# Reading side-chain changes in a minibinder against a TfoX/Sxy family protein

The starting design was a helical minibinder of 67 residues, modelled against a bacterial TfoX/Sxy family protein. All structures and outcomes here were computed, not measured.

Target sequence: MTEDEVLIERIRPLLEGRAGFSEKKMFGGVCFLINGNMCLGTWKGSLIVRLGKDKHEETLARPHTQPANITGRVMKGWALVEPAGLESERDLKTWVGEAATFAESLPPK

Starting design: DPNEKFTDDQLQKIIQIMMGVLHLSRNKGIRITDSLLDYYMKNFDVEDPKVIRYLRRQVRRLIKAQQ

Predicted structure:
Amino acid sequence: MTEDEVLIERIRPLLEGRAGFSEKKMFGGVCFLINGNMCLGTWKGSLIVRLGKDKHEETLARPHTQPANITGRVMKGWALVEPAGLESERDLKTWVGEAATFAESLPPK
Amino acid sequence: DPNEKFTDDQLQKIIQIMMGVLHLSRNKGIRITDSLLDYYMKNFDVEDPKVIRYLRRQVRRLIKAQQ
Repeated sequence: MTEDEVLIERIRPLLEGRAGFSEKKMFGGVCFLINGNMCLGTWKGSLIVRLGKDKHEETLARPHTQPANITGRVMKGWALVEPAGLESERDLKTWVGEAATFAESLPPK
Repeated sequence: DPNEKFTDDQLQKIIQIMMGVLHLSRNKGIRITDSLLDYYMKNFDVEDPKVIRYLRRQVRRLIKAQQ
């Protein structure tokens, strides 16, 4: 299994029981959504997380975390968590839980 | 600045499409084309001309970098 496939299988059990959960598979990855709002995305063994603009600076201060610059520009409210920040199940559960809570706070799409 | 230019829904679509395009280019070695972008924009129901122009610009920069 690839790094992304391993990460996907670790995340799915943490999210799939939530109301409004869905996955959108693309040629190169998976996006996890709640009520049509992107929650998390896998990226080259890393995890794109959406904790929102209000927490942007706080999120970037956490270990192993970078601005989400996947589009060539920093996307406020989005961050990239490096593999080292995802090694423990506790840390993964924390990231996933926070991202899910934020997505649940948004209007359904 | 895309954060000022686009709504959250538009930013989500941009992120999802660029993730797909960049994965194919970097991880699979597949050549990026305008037709590939057209396919993604149709799949994500991208209709806003401002979003289309932004994505087209980003993808054409990637196409140039392949040469």

The binder's first helix lay across the target's strands and adjoining loops. Its Q12 made hydrogen bonds, while its I15 and M19 faced a nonpolar patch that included target M38, I48 and W78. The second helix rested aromatic side chains against target M26 and F27. Each trial was compared with the parent sequence, meaning the best design up to that point.

## Trial 1

For this binder, R to K at position 26 with Y to N at position 39 was predicted to be binding-neutral. Binder R26, in the first helix, had sat against the like-charged target K44, and binder Y39, in the second, against target F27. Neither replacement kept a steady contact, so those interactions were perhaps dispensable, or their losses cancelled. Neither change was kept.

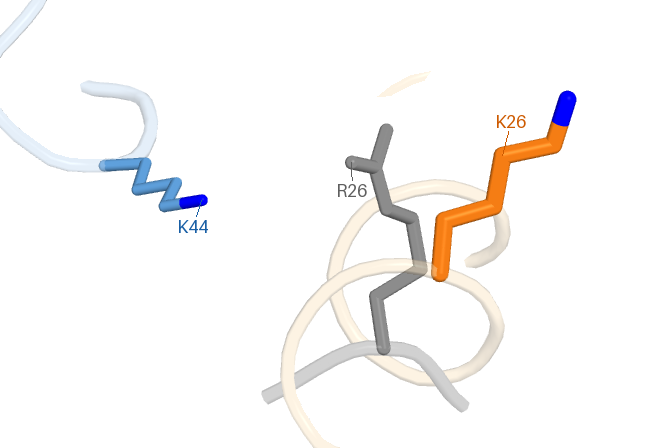
R to K at position 26 near target K44, with the old side chain gray, the new one orange and the target's residues blue. Only one of the repeated predictions is pictured each time, with dashes for its possible hydrogen bonds; the text counts only contacts that most of the models share.

## Trial 2

The binder was modified through L to A at position 24, and its predicted affinity rose. Both side chains touched target F27, so the smaller one may have let the first helix settle more comfortably beside that ring. Contacts also shifted elsewhere: binder E4 and F6 gained target R73 and binder I14 reached target T71, while binder P2 and N3 lost contacts. This variant became the parent sequence.

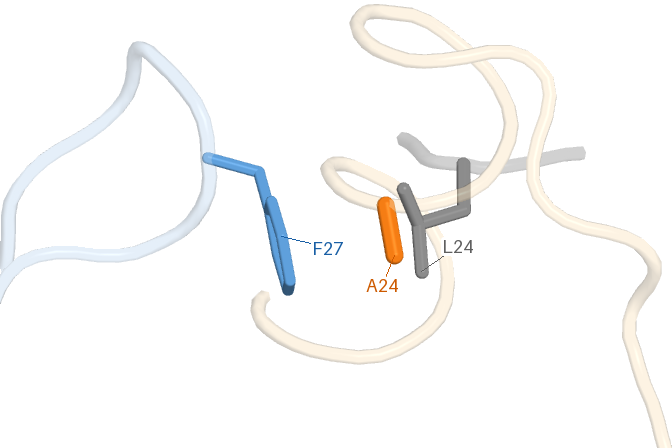
L to A at position 24, beside target F27.

## Trial 3

Next came I to V at position 15, and the predicted call was no effect on binding. Valine, one carbon smaller but similarly branched, reached the same target residues, M38, M75 and W78. The parent sequence kept isoleucine.

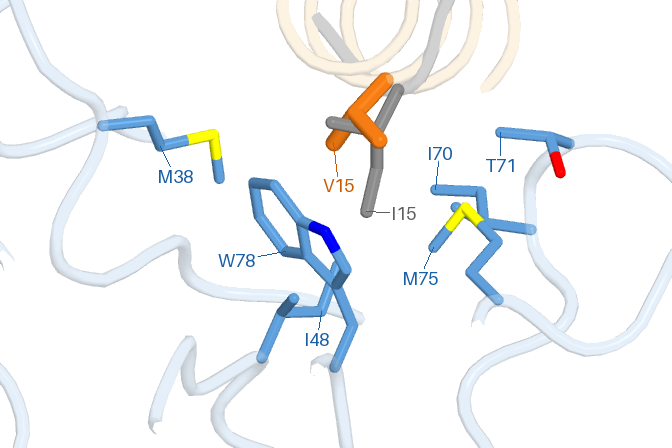
I to V at position 15, among target residues including M38, M75 and W78.

## Trial 4

The computed affinity class for E to M at position 4 was unaltered. This residue in the binder's opening loop hydrogen-bonded to target R73 through its backbone, which methionine could do equally well. The change was not carried forward.

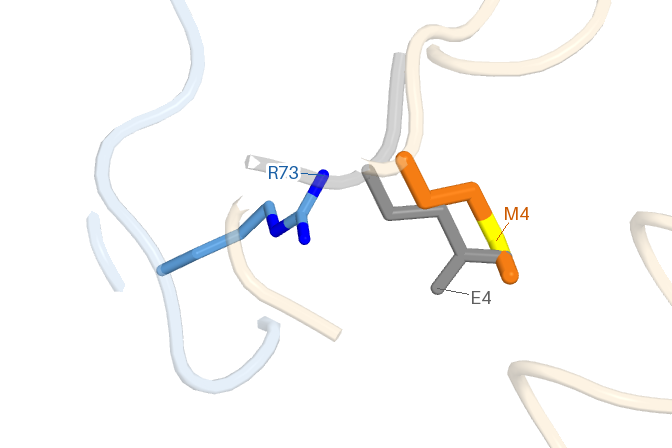
E to M at position 4, with target R73.

## Trial 5

In the variant with D to T at position 1, modelled recognition of the target was intact. A backbone hydrogen bond to target R73 disappeared, suggesting that this contact at the binder's tip contributed little. Aspartate stayed.

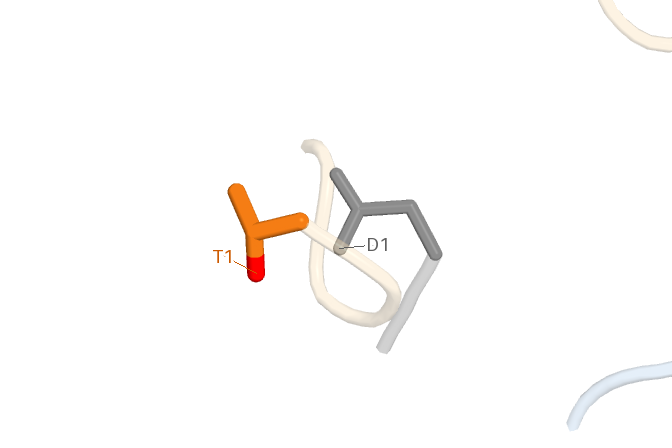
D to T at position 1, with the old binder laid onto the new pose and no target residue near enough to draw.

## Trial 6

The bottom line on Q to W at position 12 was far poorer predicted binding. Glutamine had hydrogen-bonded to target R50 and the backbone of target G36 and M38, while lying against N37 and M38. With tryptophan, the binder could not be placed reliably, so there were no new contacts to interpret. A bulky ring probably could not replace an amide that both donates and accepts hydrogen bonds. The change was rejected.

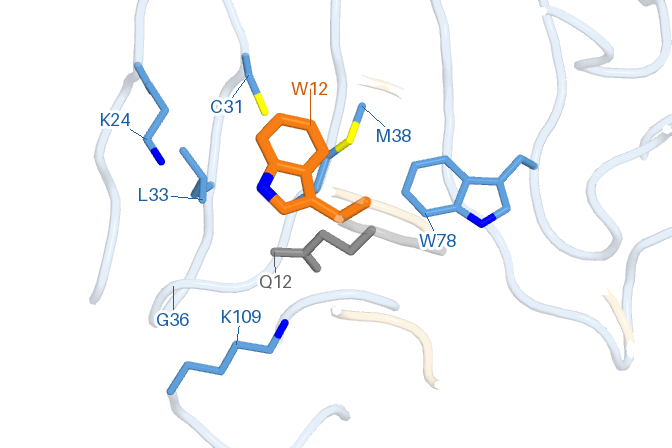
Q to W at position 12, with target residues including C31, L33, G36 and M38.

## Trial 7

For this binder, D to Q at position 9 with K to E at position 28 was predicted to hinder binding. Both sat in the first helix. Position 9 still touched target K109 but lost its salt bridge, while position 28 stayed against target F27. Losing the charge pair was a plausible cause, though neither change was tested alone. Both were dropped.

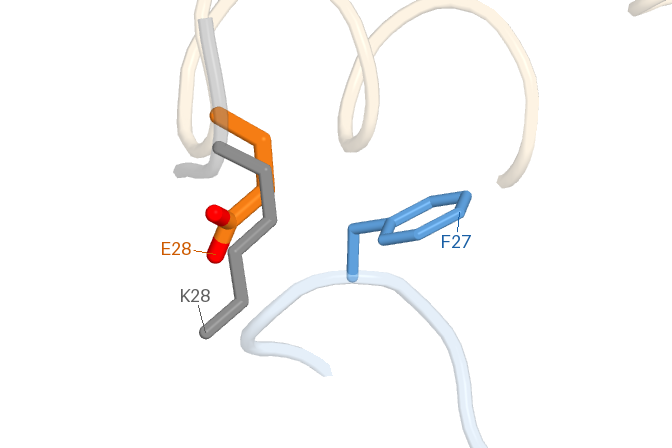
K to E at position 28, beside target F27.

## Trial 8

With N to E at position 3 and H to K at position 23, the binder's expected affinity fell. Loop position 3 had no lasting contact either way. Binder H23, in the first helix, had nestled against target M26, G29 and W43 and bonded to the backbone of target T42. Lysine kept that bond and added another to T42, but lost M26 and G29. A flexible, charged chain may have suited this site less than a compact ring, although the pairing left the cause uncertain. The parent sequence stood.

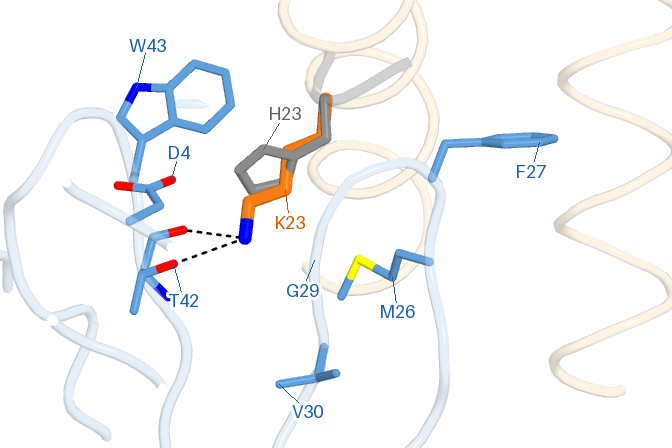
H to K at position 23, with target residues including M26, G29, T42 and W43.

## Trial 9

For F to D at position 6, the predicted call was unchanged binding. The phenylalanine, in the binder's opening loop, had leaned on target R73, and aspartate found no steady partner despite its opposite charge. The ring's contact seemed expendable, but the change was not adopted.

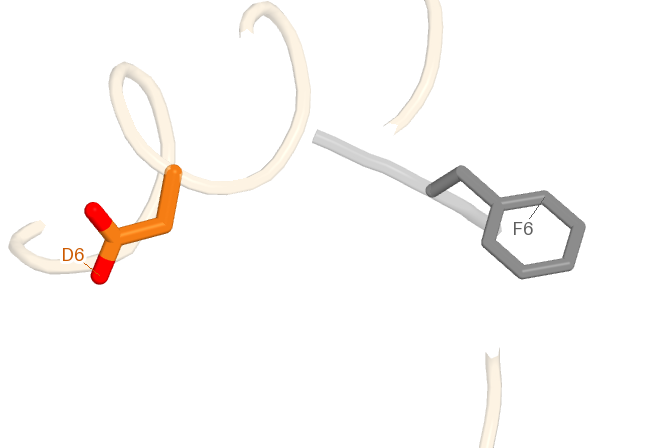
F to D at position 6, with the old binder overlaid on the new pose and no target residue within drawing range.

## Trial 10

Predicted affinity for I to W at position 15 with R to W at position 26 was essentially unaltered. Binder W15 kept isoleucine's partners and added target I48, A68, I70 and T71. Binder W26 lay against target W43 and K44 but gave up arginine's salt bridges to target E3 and D4. Gains and losses may have offset each other, or the wider contact may have added little. Neither change was retained.

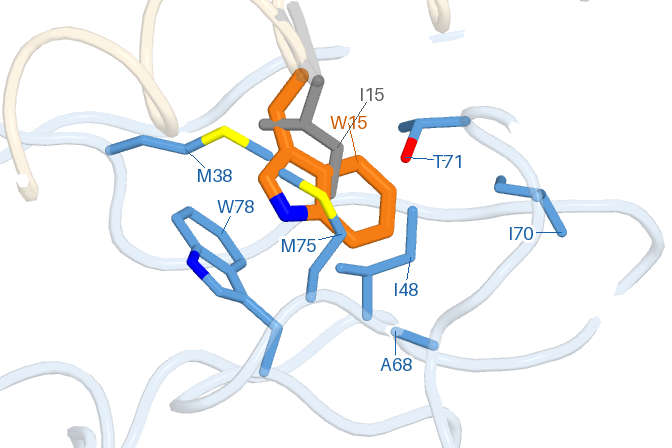
I to W at position 15, among target M38, I48, A68, I70, T71, M75 and W78.

## Trial 11

In the variant with H to W at position 23, modelled recognition was poorer. Tryptophan preserved histidine's contacts and also pressed against target V30 and T42, while binder F6 lost target R73 and binder M19 lost target M26. The larger ring may have nudged the rest of the binder out of place. Histidine remained.

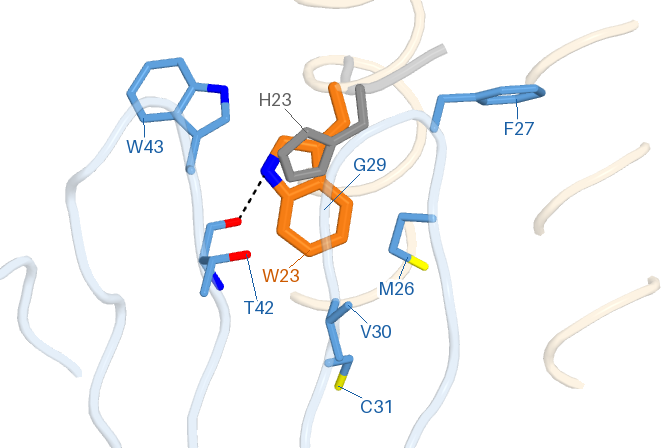
H to W at position 23, with target residues including M26, V30, T42 and W43.

## Trial 12

The bottom line on E to D at position 4 was that predicted binding was unaffected. The backbone bond to target R73 gave way to a glancing contact with target K53, again suggesting a tolerant opening loop. The parent sequence kept glutamate.

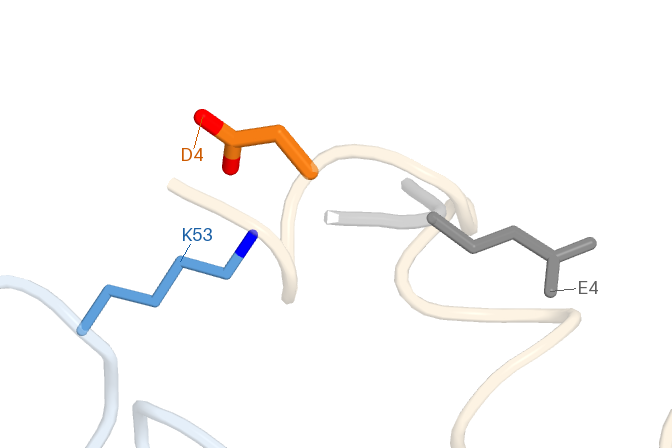
E to D at position 4 near target K53, with the old binder laid onto the new pose.

## Trial 13

For this binder, N to T at position 43 was computed to be binding-neutral. The asparagine, in the second helix, had only grazed target K24, so little was apparently lost when threonine made no steady contact. The change was set aside.

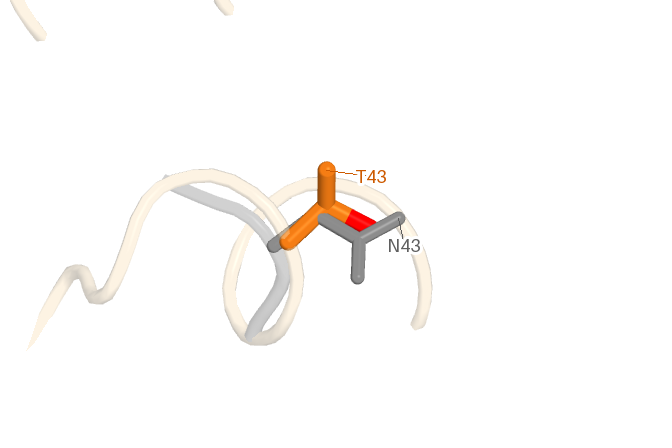
N to T at position 43, with no target residue close enough to show.

## Trial 14

The binder was modified through F to L at position 6 and H to N at position 23, and its predicted affinity held steady. Leucine only brushed target R73. Asparagine lost histidine's packing but kept the bond to the backbone of target T42. Alongside trials 8 and 11, this suggested that a compact polar group mattered more at position 23 than extensive contact. The parent sequence was unchanged.

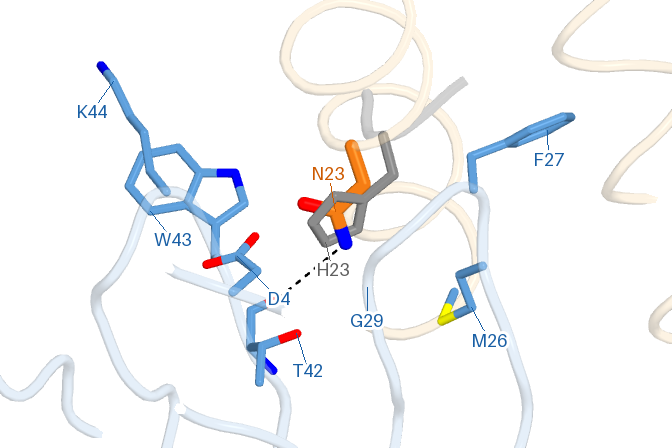
H to N at position 23, with target residues including M26, G29, T42 and W43.

## Trial 15

For I to M at position 15, the predicted call was greatly enhanced binding. Methionine kept target M38, M75 and W78 and reached I48, I70 and T71 as well. Elsewhere, the gains included a hydrogen bond from binder Y54 to the backbone of target G72.

In trial 10, tryptophan had reached these same residues without a net benefit, albeit alongside another change. Methionine's flexible, unbranched chain may have fitted the patch better than a rigid ring, while reaching farther than valine or isoleucine. This variant became the parent sequence.

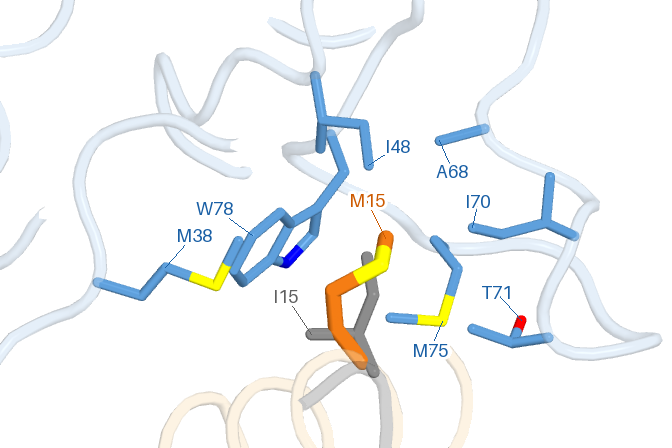
I to M at position 15, among target M38, I48, A68, I70, T71, M75 and W78.

## Trial 16

The predicted affinity class for K to A at position 28 with N to Y at position 43 was improved. Alanine still touched target F27. Tyrosine, replacing an asparagine with no steady contact, lay along target K24 and hydrogen-bonded to the backbone of target K25. That added reach was a plausible explanation, but neither change could be credited alone. Both were kept.

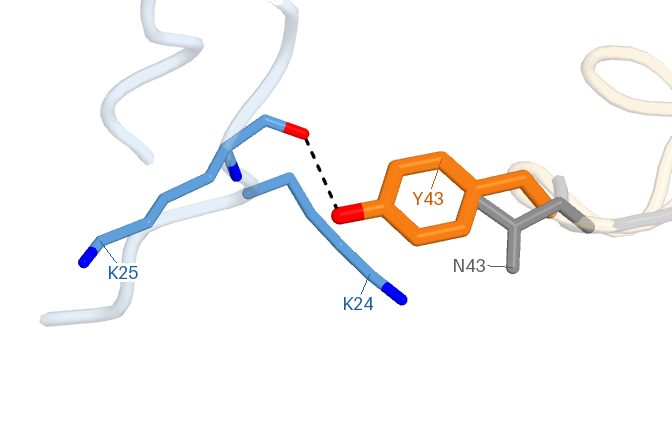
N to Y at position 43, beside target K24 and K25.

## The resulting design

The best design came from trial 16 and carried I to M at position 15, L to A at position 24, K to A at position 28 and N to Y at position 43. Its predicted binding was far better than that of the starting design, and its interface was modelled with confidence.

Final sequence: DPNEKFTDDQLQKIMQIMMGVLHASRNAGIRITDSLLDYYMKYFDVEDPKVIRYLRRQVRRLIKAQQ

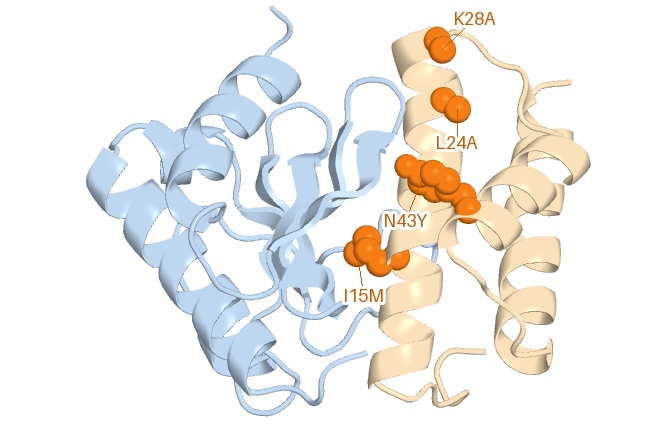
The whole final complex, with the target pale blue, the binder pale orange and the side chains that differ from the start as orange spheres.

## What this target wants from a binder

The predictions favored an interface carried by the binder's first helix. That meant glutamine at position 12 for hydrogen bonding, flexible methionine at 15 for the nonpolar patch, and a compact polar residue at 23 facing the backbone of target T42. Beside target F27, they preferred alanine to leucine at position 24. They also favored alanine at 28 together with a tyrosine at 43 that reached target K24 and K25.

The binder's opening loop tolerated changes at positions 1, 4 and 6 without predicted gain. The predictions argued against tryptophan at 12 or 23 and, less certainly because the changes came in pairs, against lysine at 23 or losing the acid at 9 while adding one at 28.